# Changes to an antibody Fv against a Corynebacterium mastitidis cytoplasmic protein

The starting design is an antibody Fv modelled against a cytoplasmic protein from Corynebacterium mastitidis, or possibly one domain of it. All structures and binding effects here are predictions, and none has been measured.

Target sequence: MGIDHHRLYAETTELSESLPGAEVYSFTPGWEAARVCGKWFMLTTVLKEERIVILKAAPEDAMALRQMYREITTGYHMNKRHWITVRAGGGMSAELLRELVTDSYRAVLGTIPRSRRPLGWERYLA

Starting design: VH: QVQLVQSGAEVKKPGASVKVSCKASGYTFTDFSMHWVRQAPGQGLEWMGWIDPEFDETNYTQMFQGRVTMTRDTSISTAYMEVSRLRSDDTAVYYCARPDEEVDVNTALAVWGKGTTVTVSS VL: QSALTQPPSASGSPGQSVTISCTGTSSDVEFGYDASWYQQHPGKAPKLMIYEVSKRPSGVPDRFSGSKSGNTASLTVSGLQAEDEADYYCSSIKSIRSYVFGGGTKLTVL

Backbone model:
Amino acid sequence: MGIDHHRLYAETTELSESLPGAEVYSFTPGWEAARVCGKWFMLTTVLKEERIVILKAAPEDAMALRQMYREITTGYHMNKRHWITVRAGGGMSAELLRELVTDSYRAVLGTIPRSRRPLGWERYLA
Amino acid sequence: QVQLVQSGAEVKKPGASVKVSCKASGYTFTDFSMHWVRQAPGQGLEWMGWIDPEFDETNYTQMFQGRVTMTRDTSISTAYMEVSRLRSDDTAVYYCARPDEEVDVNTALAVWGKGTTVTVSS
Amino acid sequence: QSALTQPPSASGSPGQSVTISCTGTSSDVEFGYDASWYQQHPGKAPKLMIYEVSKRPSGVPDRFSGSKSGNTASLTVSGLQAEDEADYYCSSIKSIRSYVFGGGTKLTVL
């Protein structure tokens, strides 16, 4: 069963906030972002009365996800090779959404030198 | 090789329009936004706006609302920028530019055209 | 007025270091992630020197470095050479849908 707009926002922000060293914040009016060590892994806004969530993905995964899910398009205002836009809909289960958020966090975490990574990072890369 | 090839210099009278082209090669045209930046003689860089060629979505600075139109033709990988009702202070070099392939946010413009000089004189 | 403020000029002697600042002056501008720096020689298109605050594109010498502190980004050019004499622009997103350049800094190598 797919998620609705309310669950899309709530599940994304709640999970993002719970990840080691992650912070969800308002970075510009109408936009919230999650960052770890100063690097974004999630952005969210309302576009034409629709909640969207923007997440990082490996280029191959981003391409495959866009082909498999009508709820997934290229990253709005982001590098389309590395970012996807996720919308509510029948194909977007809460389980898939959590996996996509976690994978985005992993992708960003992997770019951070080990000495700078937050406490608890090992669960996500080891 | 990623390249942006711009159309040639233009001389225009006040009140006319100019349309500058920017042909992209060496990458998938719809994968990246295209930015337009101008520079008047002796002045700094001025961001005019961008187009997302996949969705034909644009955003312009307030200064250019109503006078600028950014379009594209995906079949020939070409972006266009048109300024109408030209004034003498529109005399500038107009650049197209594309974000770096590796940036997370489409803010770092790594690939630039050589610029198109537009002169508006009476 | 630009939302990014740079000093209009900077100078240094060959072999020295110079730092150029870029300060966000609008509540819409935050240098968390996306400050970039461009070098422009007369008659040429700008060249990207630094992106995402401190990263260098391939082919940019490591004597160019970027950093930030609060709402001020900095470009440092060490080991100054005559060829570094140019105009330098910072840039950032303003409100995710818009992009802004600083007013530029003319760097003179004495």
């Amino acid at each position: 069963m797919g998620i609705d707009h309310h669950r899309l926002y709530a599940e994304t922000t709640e999970l993002s906030e719970s990840l080691p060293g992650a912070e969800v914040y308002s970075f510009t009016p109408g936009w919230e972002a999650a960052r770890v060590c100063g690097k974004w892994f999630m952005l969210t806004t309302v576009l034409k009365e629709e909640r969207i969530v923007i997440l990082k993905a490996a280029p191959e995964d981003a391409m495959a996800l866009r082909q498999m899910y009508r709820e997934i398009t290229t990253g709005y205002h982001m590098n389309k090779r590395h970012w996807i836009t996720v919308r509510a809909g029948g194909g977007m289960s809460a389980e898939l959404l959590r996996e996509l958020v976690t994978d985005s966090y992993r992708a960003v975490l992997g770019t951070i030198p080990r000495s700078r990574r937050p406490l608890g990072w090992e669960r996500y890369l080891a | 090789q990623v390249q942006l090839v711009q159309s040639g210099a233009e001389v225009k009278k006040p009140g006319a329009s100019v349309k500058v082209s920017c042909k992209a090669s060496g990458y998938t045209f719809t994968d990246f936004s295209m930015h337009w930046v101008r520079q008047a003689p002796g002045q700094g860089l001025e961001w005019m706006g961008w187009i997302d060629p996949e969705f034909d979505e644009t955003n312009y600075t307030q200064m250019f609302q109503g006078r600028v139109t950014m379009t594209r033709d995906t079949s020939i990988s070409t972006a266009y920028m048109e300024v109408s009702r030209l004034r003498s202070d529109d005399t500038a070099v107009y650049y197209c530019a594309r974000p770096d392939e590796e940036v997370d946010v489409n803010t770092a413009l790594a690939v630039w055209g050589k610029g198109t000089t537009v002169t508006v004189s009476s | 007025q630009s939302a990014l403020t740079q000093p209009p000029s900077a100078s240094g002697s060959p072999g020295q270091s110079v730092t150029i600042s870029c300060t966000g002056t609008s509540s819409d501008v935050e240098f968390g992630y996306d400050a970039s720096w461009y070098q422009q020689h007369p008659g040429k298109a700008p060249k990207l020197m630094i992106y995402e605050v401190s990263k260098r594109p391939s082919g940019v010498p490591d004597r160019f470095s970027g950093s930030k502190s609060g709402n001020t980004a900095s470009l440092t050019v060490s080991g100054l050479q005559a060829e570094d004499e140019a105009d330098y622009y910072c840039s950032s997103i303003k409100s995710i849908r818009s992009y802004v350049f600083g007013g530029g800094t003319k760097l003179t190598v004495l």

Binder residues carry HC for the heavy chain or LC for the light chain, and residues without a prefix belong to the target. Numbering runs sequentially along each chain and follows no antibody scheme.

The Fv sits over a target loop running from Y76 to H82 and over the neighboring strands. From CDR-H2, HC D52 and HC E54 form salt bridges with K80, while HC W50 rests against H77 and HC E57 against Y76. CDR-H3 follows the loop, with HC E101 and HC E102 pairing with R81, HC D104 pairing with K56, and HC V105 lying against W40 and M78. The light chain covers F27, W31, K39 and W40 and reaches R35 and H77.

Each variant is compared with the parent sequence, meaning the best design up to that point.

## HC F32Y

HC F32Y is predicted to stabilize the complex. The CDR-H1 phenylalanine lies against R81, whereas the tyrosine only grazes it. Nearby, the hydrogen bond from HC D104 to W83 switches from a backbone to a side-chain contact. The added hydroxyl finds no evident partner, so the contacts do not readily explain the gain. This variant becomes the parent sequence.

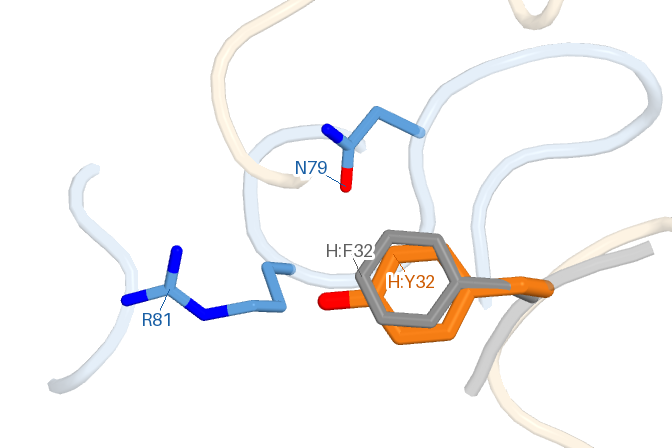
HC F32Y near target N79 and R81, with the old side chain in gray, the new one in orange and target residues in blue. Each close-up shows one of several predicted models, with close polar atoms joined by dashes; only those that persist from model to model count as bonds in the text.

## HC D52R + LC Y33G

This pair is computed to be strongly unfavorable, and the variant cannot be placed reliably on the target. In the parent sequence, HC D52 in CDR-H2 pairs with K80, and LC Y33 in CDR-L1 covers K39 and W40. Arginine would bring a positive charge up to the lysine, and glycine would remove the aromatic cover. Either could account for the result, and neither is kept.

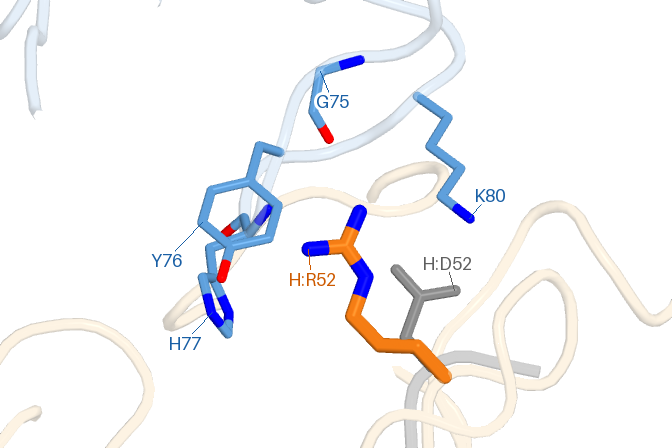
HC D52R beside target G75, Y76, H77 and K80, with the variant laid onto the parent's pose.

## HC D104P + HC V105T

Together, these CDR-H3 changes are predicted to destabilize the complex greatly. Proline keeps the backbone hydrogen bond with N79 and still leans on W83, but gives up the salt bridge to K56 and the hydrogen bond to W83. Threonine, more polar than valine, retains M78 but loses W40. New hydrogen bonds to H77 apparently do not compensate, especially as the bonds from HC E57 to Y76 and from HC E102 to R81 also disappear. The parent sequence stands.

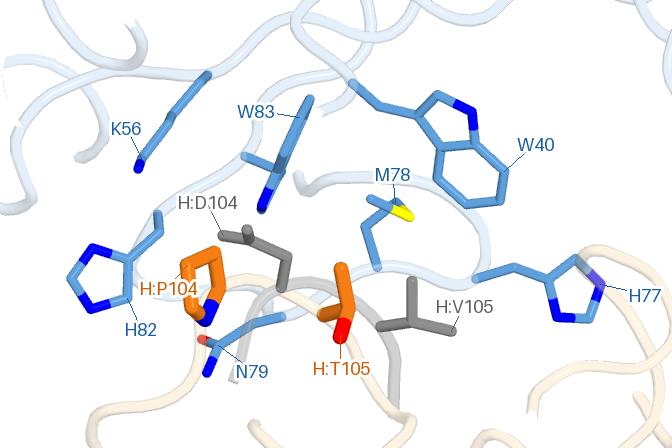
HC D104P + HC V105T among target W40, K56, M78, N79 and W83.

## HC T30I + HC D100R + HC N106G

The combination is computed to be highly unfavorable. No dependable binding mode emerges, so only the old contacts offer clues. HC T30 in CDR-H1 makes a backbone hydrogen bond to K80, while HC D100 and HC N106 in CDR-H3 lie lightly against the target loop around N79. A charge reversal and a flexible glycine might disturb the shape of CDR-H3, but no single change can be blamed. All are discarded.

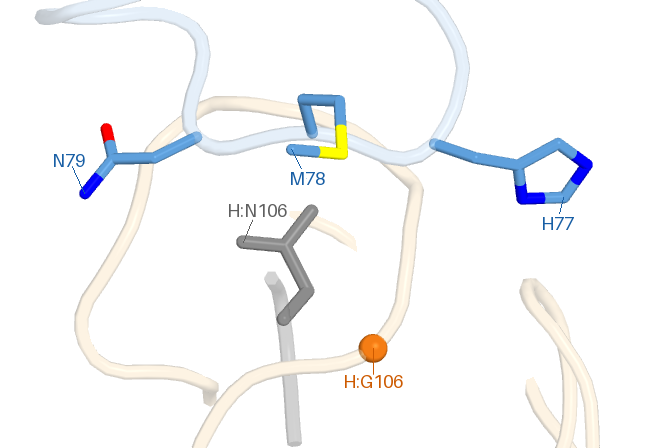
HC N106G near target H77, M78 and N79, with the variant superimposed on the parent's pose.

## HC V103D + HC D104V + LC R97A

A large destabilization of the complex is predicted for this set. The CDR-H3 aspartate effectively moves back one position. HC D103 takes over the bonds to K56 and W83, while HC V104 only brushes the target, and the backbone bonds from both positions to N79 are gone. LC A97 in CDR-L3 still meets H77.

The pose shifts, and despite new salt bridges elsewhere, HC D52 loses K80 and HC E54 loses its hydrogen bond to T74. Recovering the K56 pairing from a neighboring position seems insufficient when the surrounding fit changes. The variant is dropped.

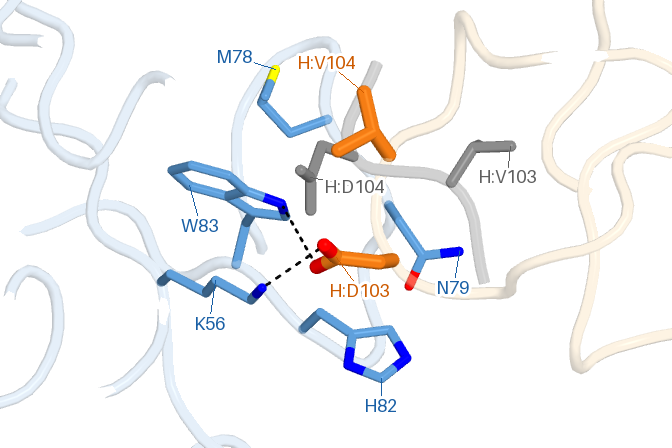
HC V103D + HC D104V with target K56, M78, N79, H82 and W83.

## LC Y33F + LC S95A

Removing these two hydroxyl groups is computed to be unfavorable. LC Y33 lies against K39 and W40, but phenylalanine holds no consistent contact with the target. In CDR-L3, alanine skims T28 just as serine does, and LC R97 loses touch with H77. The tyrosine hydroxyl may help seat its ring, though that change is not tested alone. The parent sequence is retained.

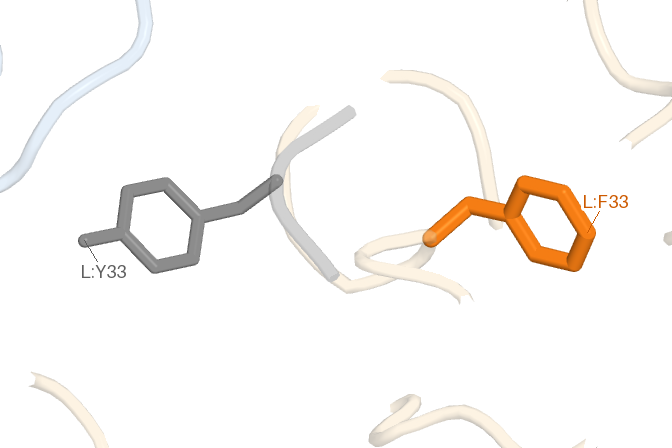
LC Y33F, with the parent binder laid onto the new pose and no target residue close enough to be drawn.

## HC E54I + HC E57D + HC D104I

These changes are predicted to destabilize the complex severely. HC I54 cannot make the glutamate's hydrogen bond to T74 or its salt bridge to K80. HC D57, shorter but still acidic, preserves the contacts with Y76. HC I104 keeps backbone bonding and contact with W83 but has nothing polar to offer K56. Stripping carboxylates from beside two lysines is a likely cause, which new contacts from HC F55 to L47 and Y76 do not offset. None of the changes carries forward.

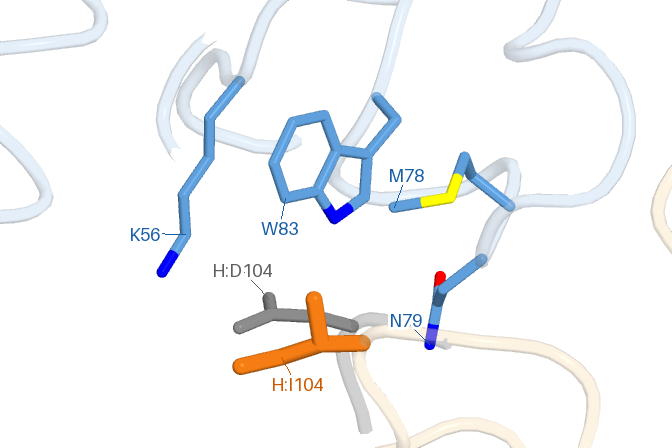
HC D104I beside target K56, M78, N79 and W83.

## HC Y32Q + HC E54R + LC R97Q

The computed effect of this variant is unfavorable. HC R54 rests against T74 but loses both the hydrogen bond to it and the salt bridge to K80. HC Q32 trades a faint contact with R81 for one with N79, and LC Q97 has less hold on H77 than arginine does. As in the previous variant, the loss of the acid facing K80 is a plausible contributor. The parent sequence stays.

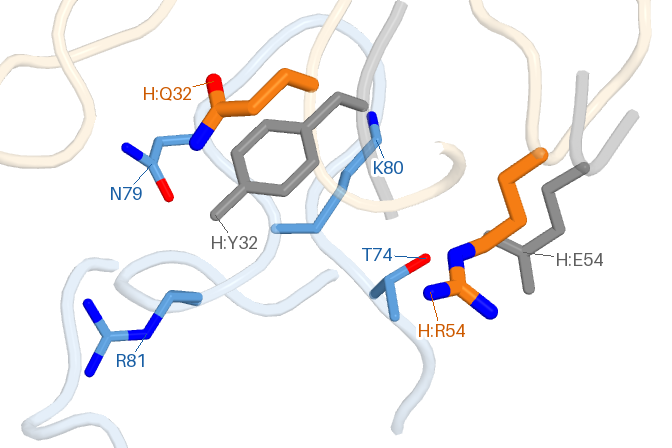
HC Y32Q + HC E54R near target T74, N79, K80 and R81.

## HC D104P

On its own, HC D104P is predicted to destabilize the complex. The backbone bond with N79 and the contact with W83 survive, while the side-chain bonds to K56 and W83 do not. This suggests that those polar bonds matter, although proline also constrains the loop. The penalty is smaller than with HC D104P + HC V105T, implying that threonine adds a cost in that setting, perhaps through losing W40. The aspartate is kept.

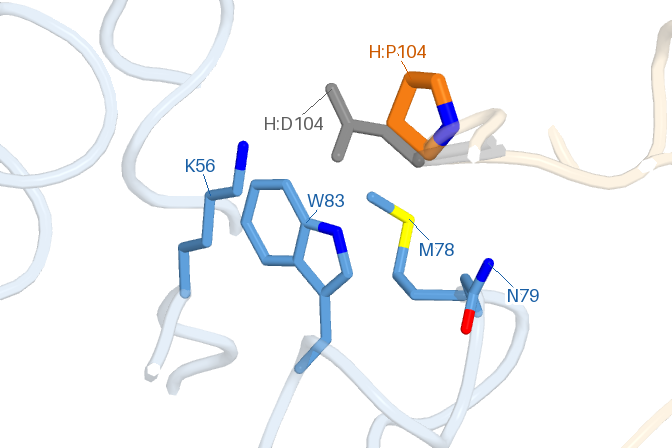
HC D104P with target K56, M78, N79 and W83.

## HC D104F

Phenylalanine at the same position is computed to be very unfavorable, leaving no trustworthy model of the complex. Its ring cannot reproduce the aspartate's bonds to K56 and W83, and it may also be too bulky for the space beside N79. The change is rejected.

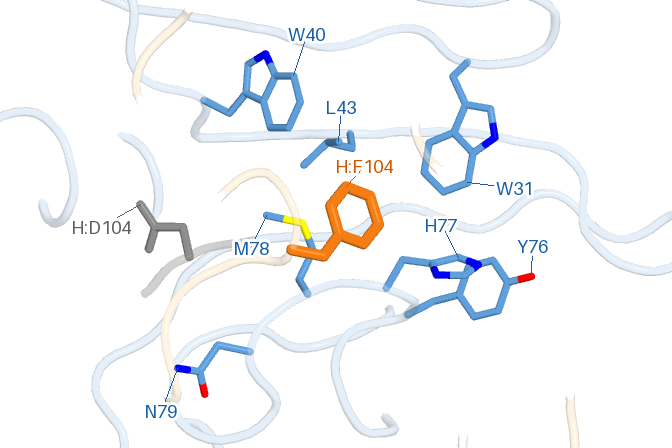
HC D104F overlaid on the parent's pose, with target W31, W40, L43, H77, M78 and N79.

## HC F55W

HC F55W is predicted to leave the stability of the complex essentially unchanged. The CDR-H2 phenylalanine makes only glancing contact with T74 and K80, and tryptophan adds a hydrogen bond to T74. At such a lightly engaged position, the bond may do little more than replace one to water. The parent sequence keeps phenylalanine.

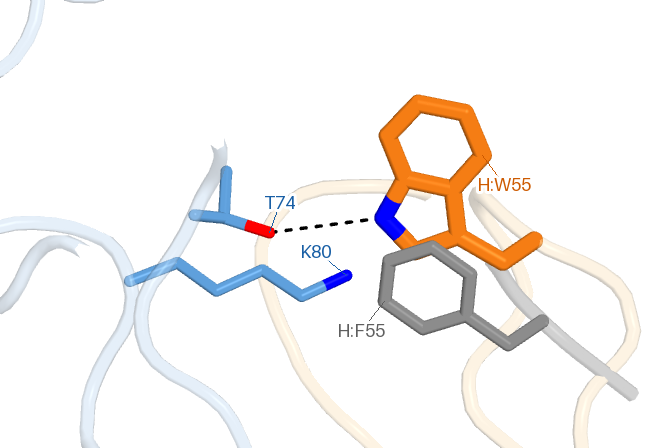
HC F55W near target T74 and K80.

## HC Y32R + HC F55Y + HC D104N

This set is computed to be roughly neutral. HC R32 settles against N79, and HC Y55 hydrogen-bonds to T74 as tryptophan does. HC N104 replaces the salt bridge to K56 with a hydrogen bond and preserves the contacts with N79 and W83. A small polar side chain may therefore matter more here than the charge itself, though the other changes could mask a cost. The variant is not adopted.

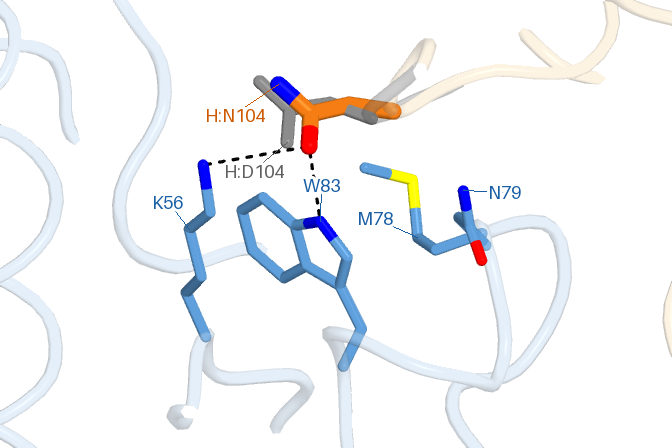
HC D104N beside target K56, M78, N79 and W83.

## HC D31N + HC E102R + LC R97Y

These changes are predicted to stabilize the complex. HC N31 in CDR-H1 stays at the fringe of K80, like the aspartate before it. HC R102 gives up the salt bridge to R81 and only skims N79 and H82. LC Y97 keeps the arginine's contact with H77 and also lies against W31 and hydrogen-bonds to it.

Elsewhere, LC I96 gains a backbone hydrogen bond to H77, and LC E52 pairs with K39. A tyrosine fitting against two aromatic rings is an appealing explanation, but its contribution is not isolated. All three changes enter the parent sequence.

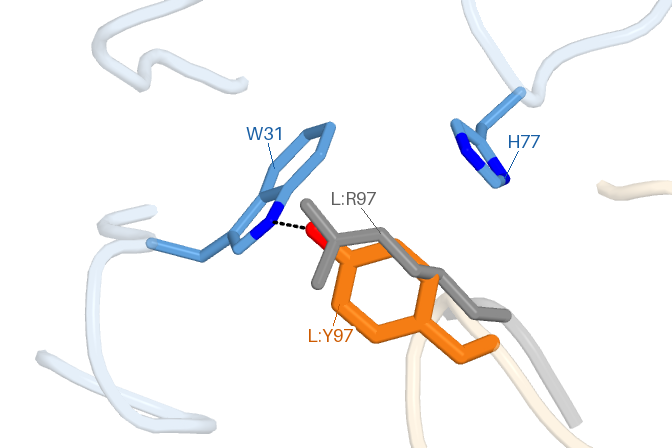
LC R97Y with target W31 and H77.

## HC F55I + LC S95G

The pair is computed to be favorable. HC I55 rests against Y76, in place of the phenylalanine's faint contacts with T74 and K80. LC G95 stays near T28 and now brushes F27 too. HC E54 draws against K80, although the bonds from HC T30 to K80 and from LC E52 to K39 are lost. The gain could come from nonpolar contact with Y76, from a more pliable CDR-L3, or from both. This variant is the new parent sequence.

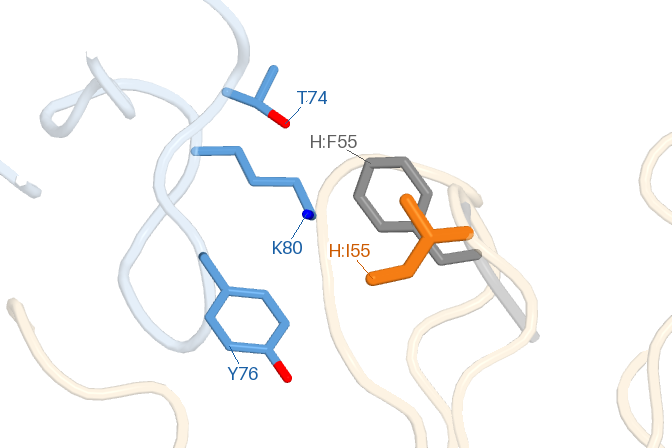
HC F55I near target T74, Y76 and K80.

## HC D104P + LC D34F

Destabilization of the complex is predicted for this pair. Proline now lies against W40 and M78, and the aspartate's bonds to K56, N79 and W83 are all lost. In CDR-L1, LC F34 reaches W40 where aspartate has no lasting contact, while LC Y33 moves from K39 toward R35. The added nonpolar contact apparently fails to repay the lost polar bonds, and the parent sequence is kept.

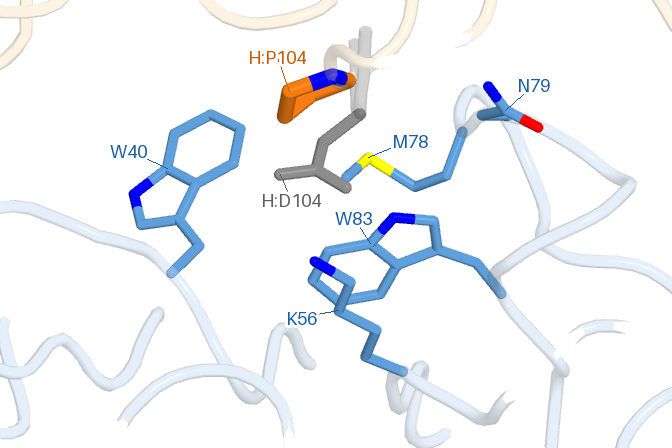
HC D104P among target W40, K56, M78, N79 and W83.

## The resulting design

The best design carries HC D31N + HC F32Y + HC F55I + HC E102R + LC S95G + LC R97Y. It is predicted to form a much more stable complex than the starting design, with a confidently modelled interface.

Final design: VH: QVQLVQSGAEVKKPGASVKVSCKASGYTFTNYSMHWVRQAPGQGLEWMGWIDPEIDETNYTQMFQGRVTMTRDTSISTAYMEVSRLRSDDTAVYYCARPDERVDVNTALAVWGKGTTVTVSS VL: QSALTQPPSASGSPGQSVTISCTGTSSDVEFGYDASWYQQHPGKAPKLMIYEVSKRPSGVPDRFSGSKSGNTASLTVSGLQAEDEADYYCSSIKGIYSYVFGGGTKLTVL

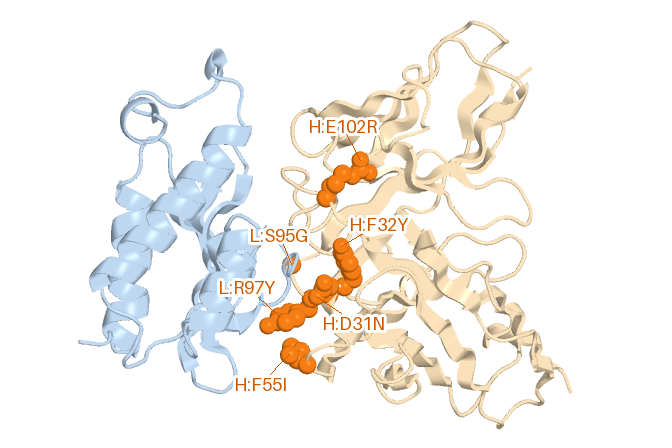
The whole final complex, with the target in pale blue, the binder in pale orange and side chains that differ from the start as orange spheres.

## What this target wants from a binder

The predictions favor a CDR-H3 whose backbone hydrogen-bonds to N79, with a small polar side chain at HC 104 reaching K56 and W83. Aspartate serves there, and asparagine appears tolerated. Next to it, nonpolar HC V105 suits W40 and M78. In CDR-H2, the favored designs keep acids at HC 52 and HC 54 facing K80, tryptophan at HC 50 against H77, and glutamate at HC 57 bonding to Y76.

The target's aromatic residues appear to welcome nonpolar and aromatic partners. The best design places HC I55 against Y76, LC I96 against F27, W31, W40 and H77, LC Y97 against W31 and H77, and LC Y33 over K39 and W40. Tyrosine is also preferred to phenylalanine at HC 32, for unclear reasons, while the salt bridge from HC E102 to R81 seems dispensable.

The predictions argue most directly against proline or a bulky nonpolar residue at HC 104. From combined changes, they also disfavor moving that aspartate along the loop, replacing the acids facing K80 with basic or nonpolar residues, and giving up the tyrosine at LC 33.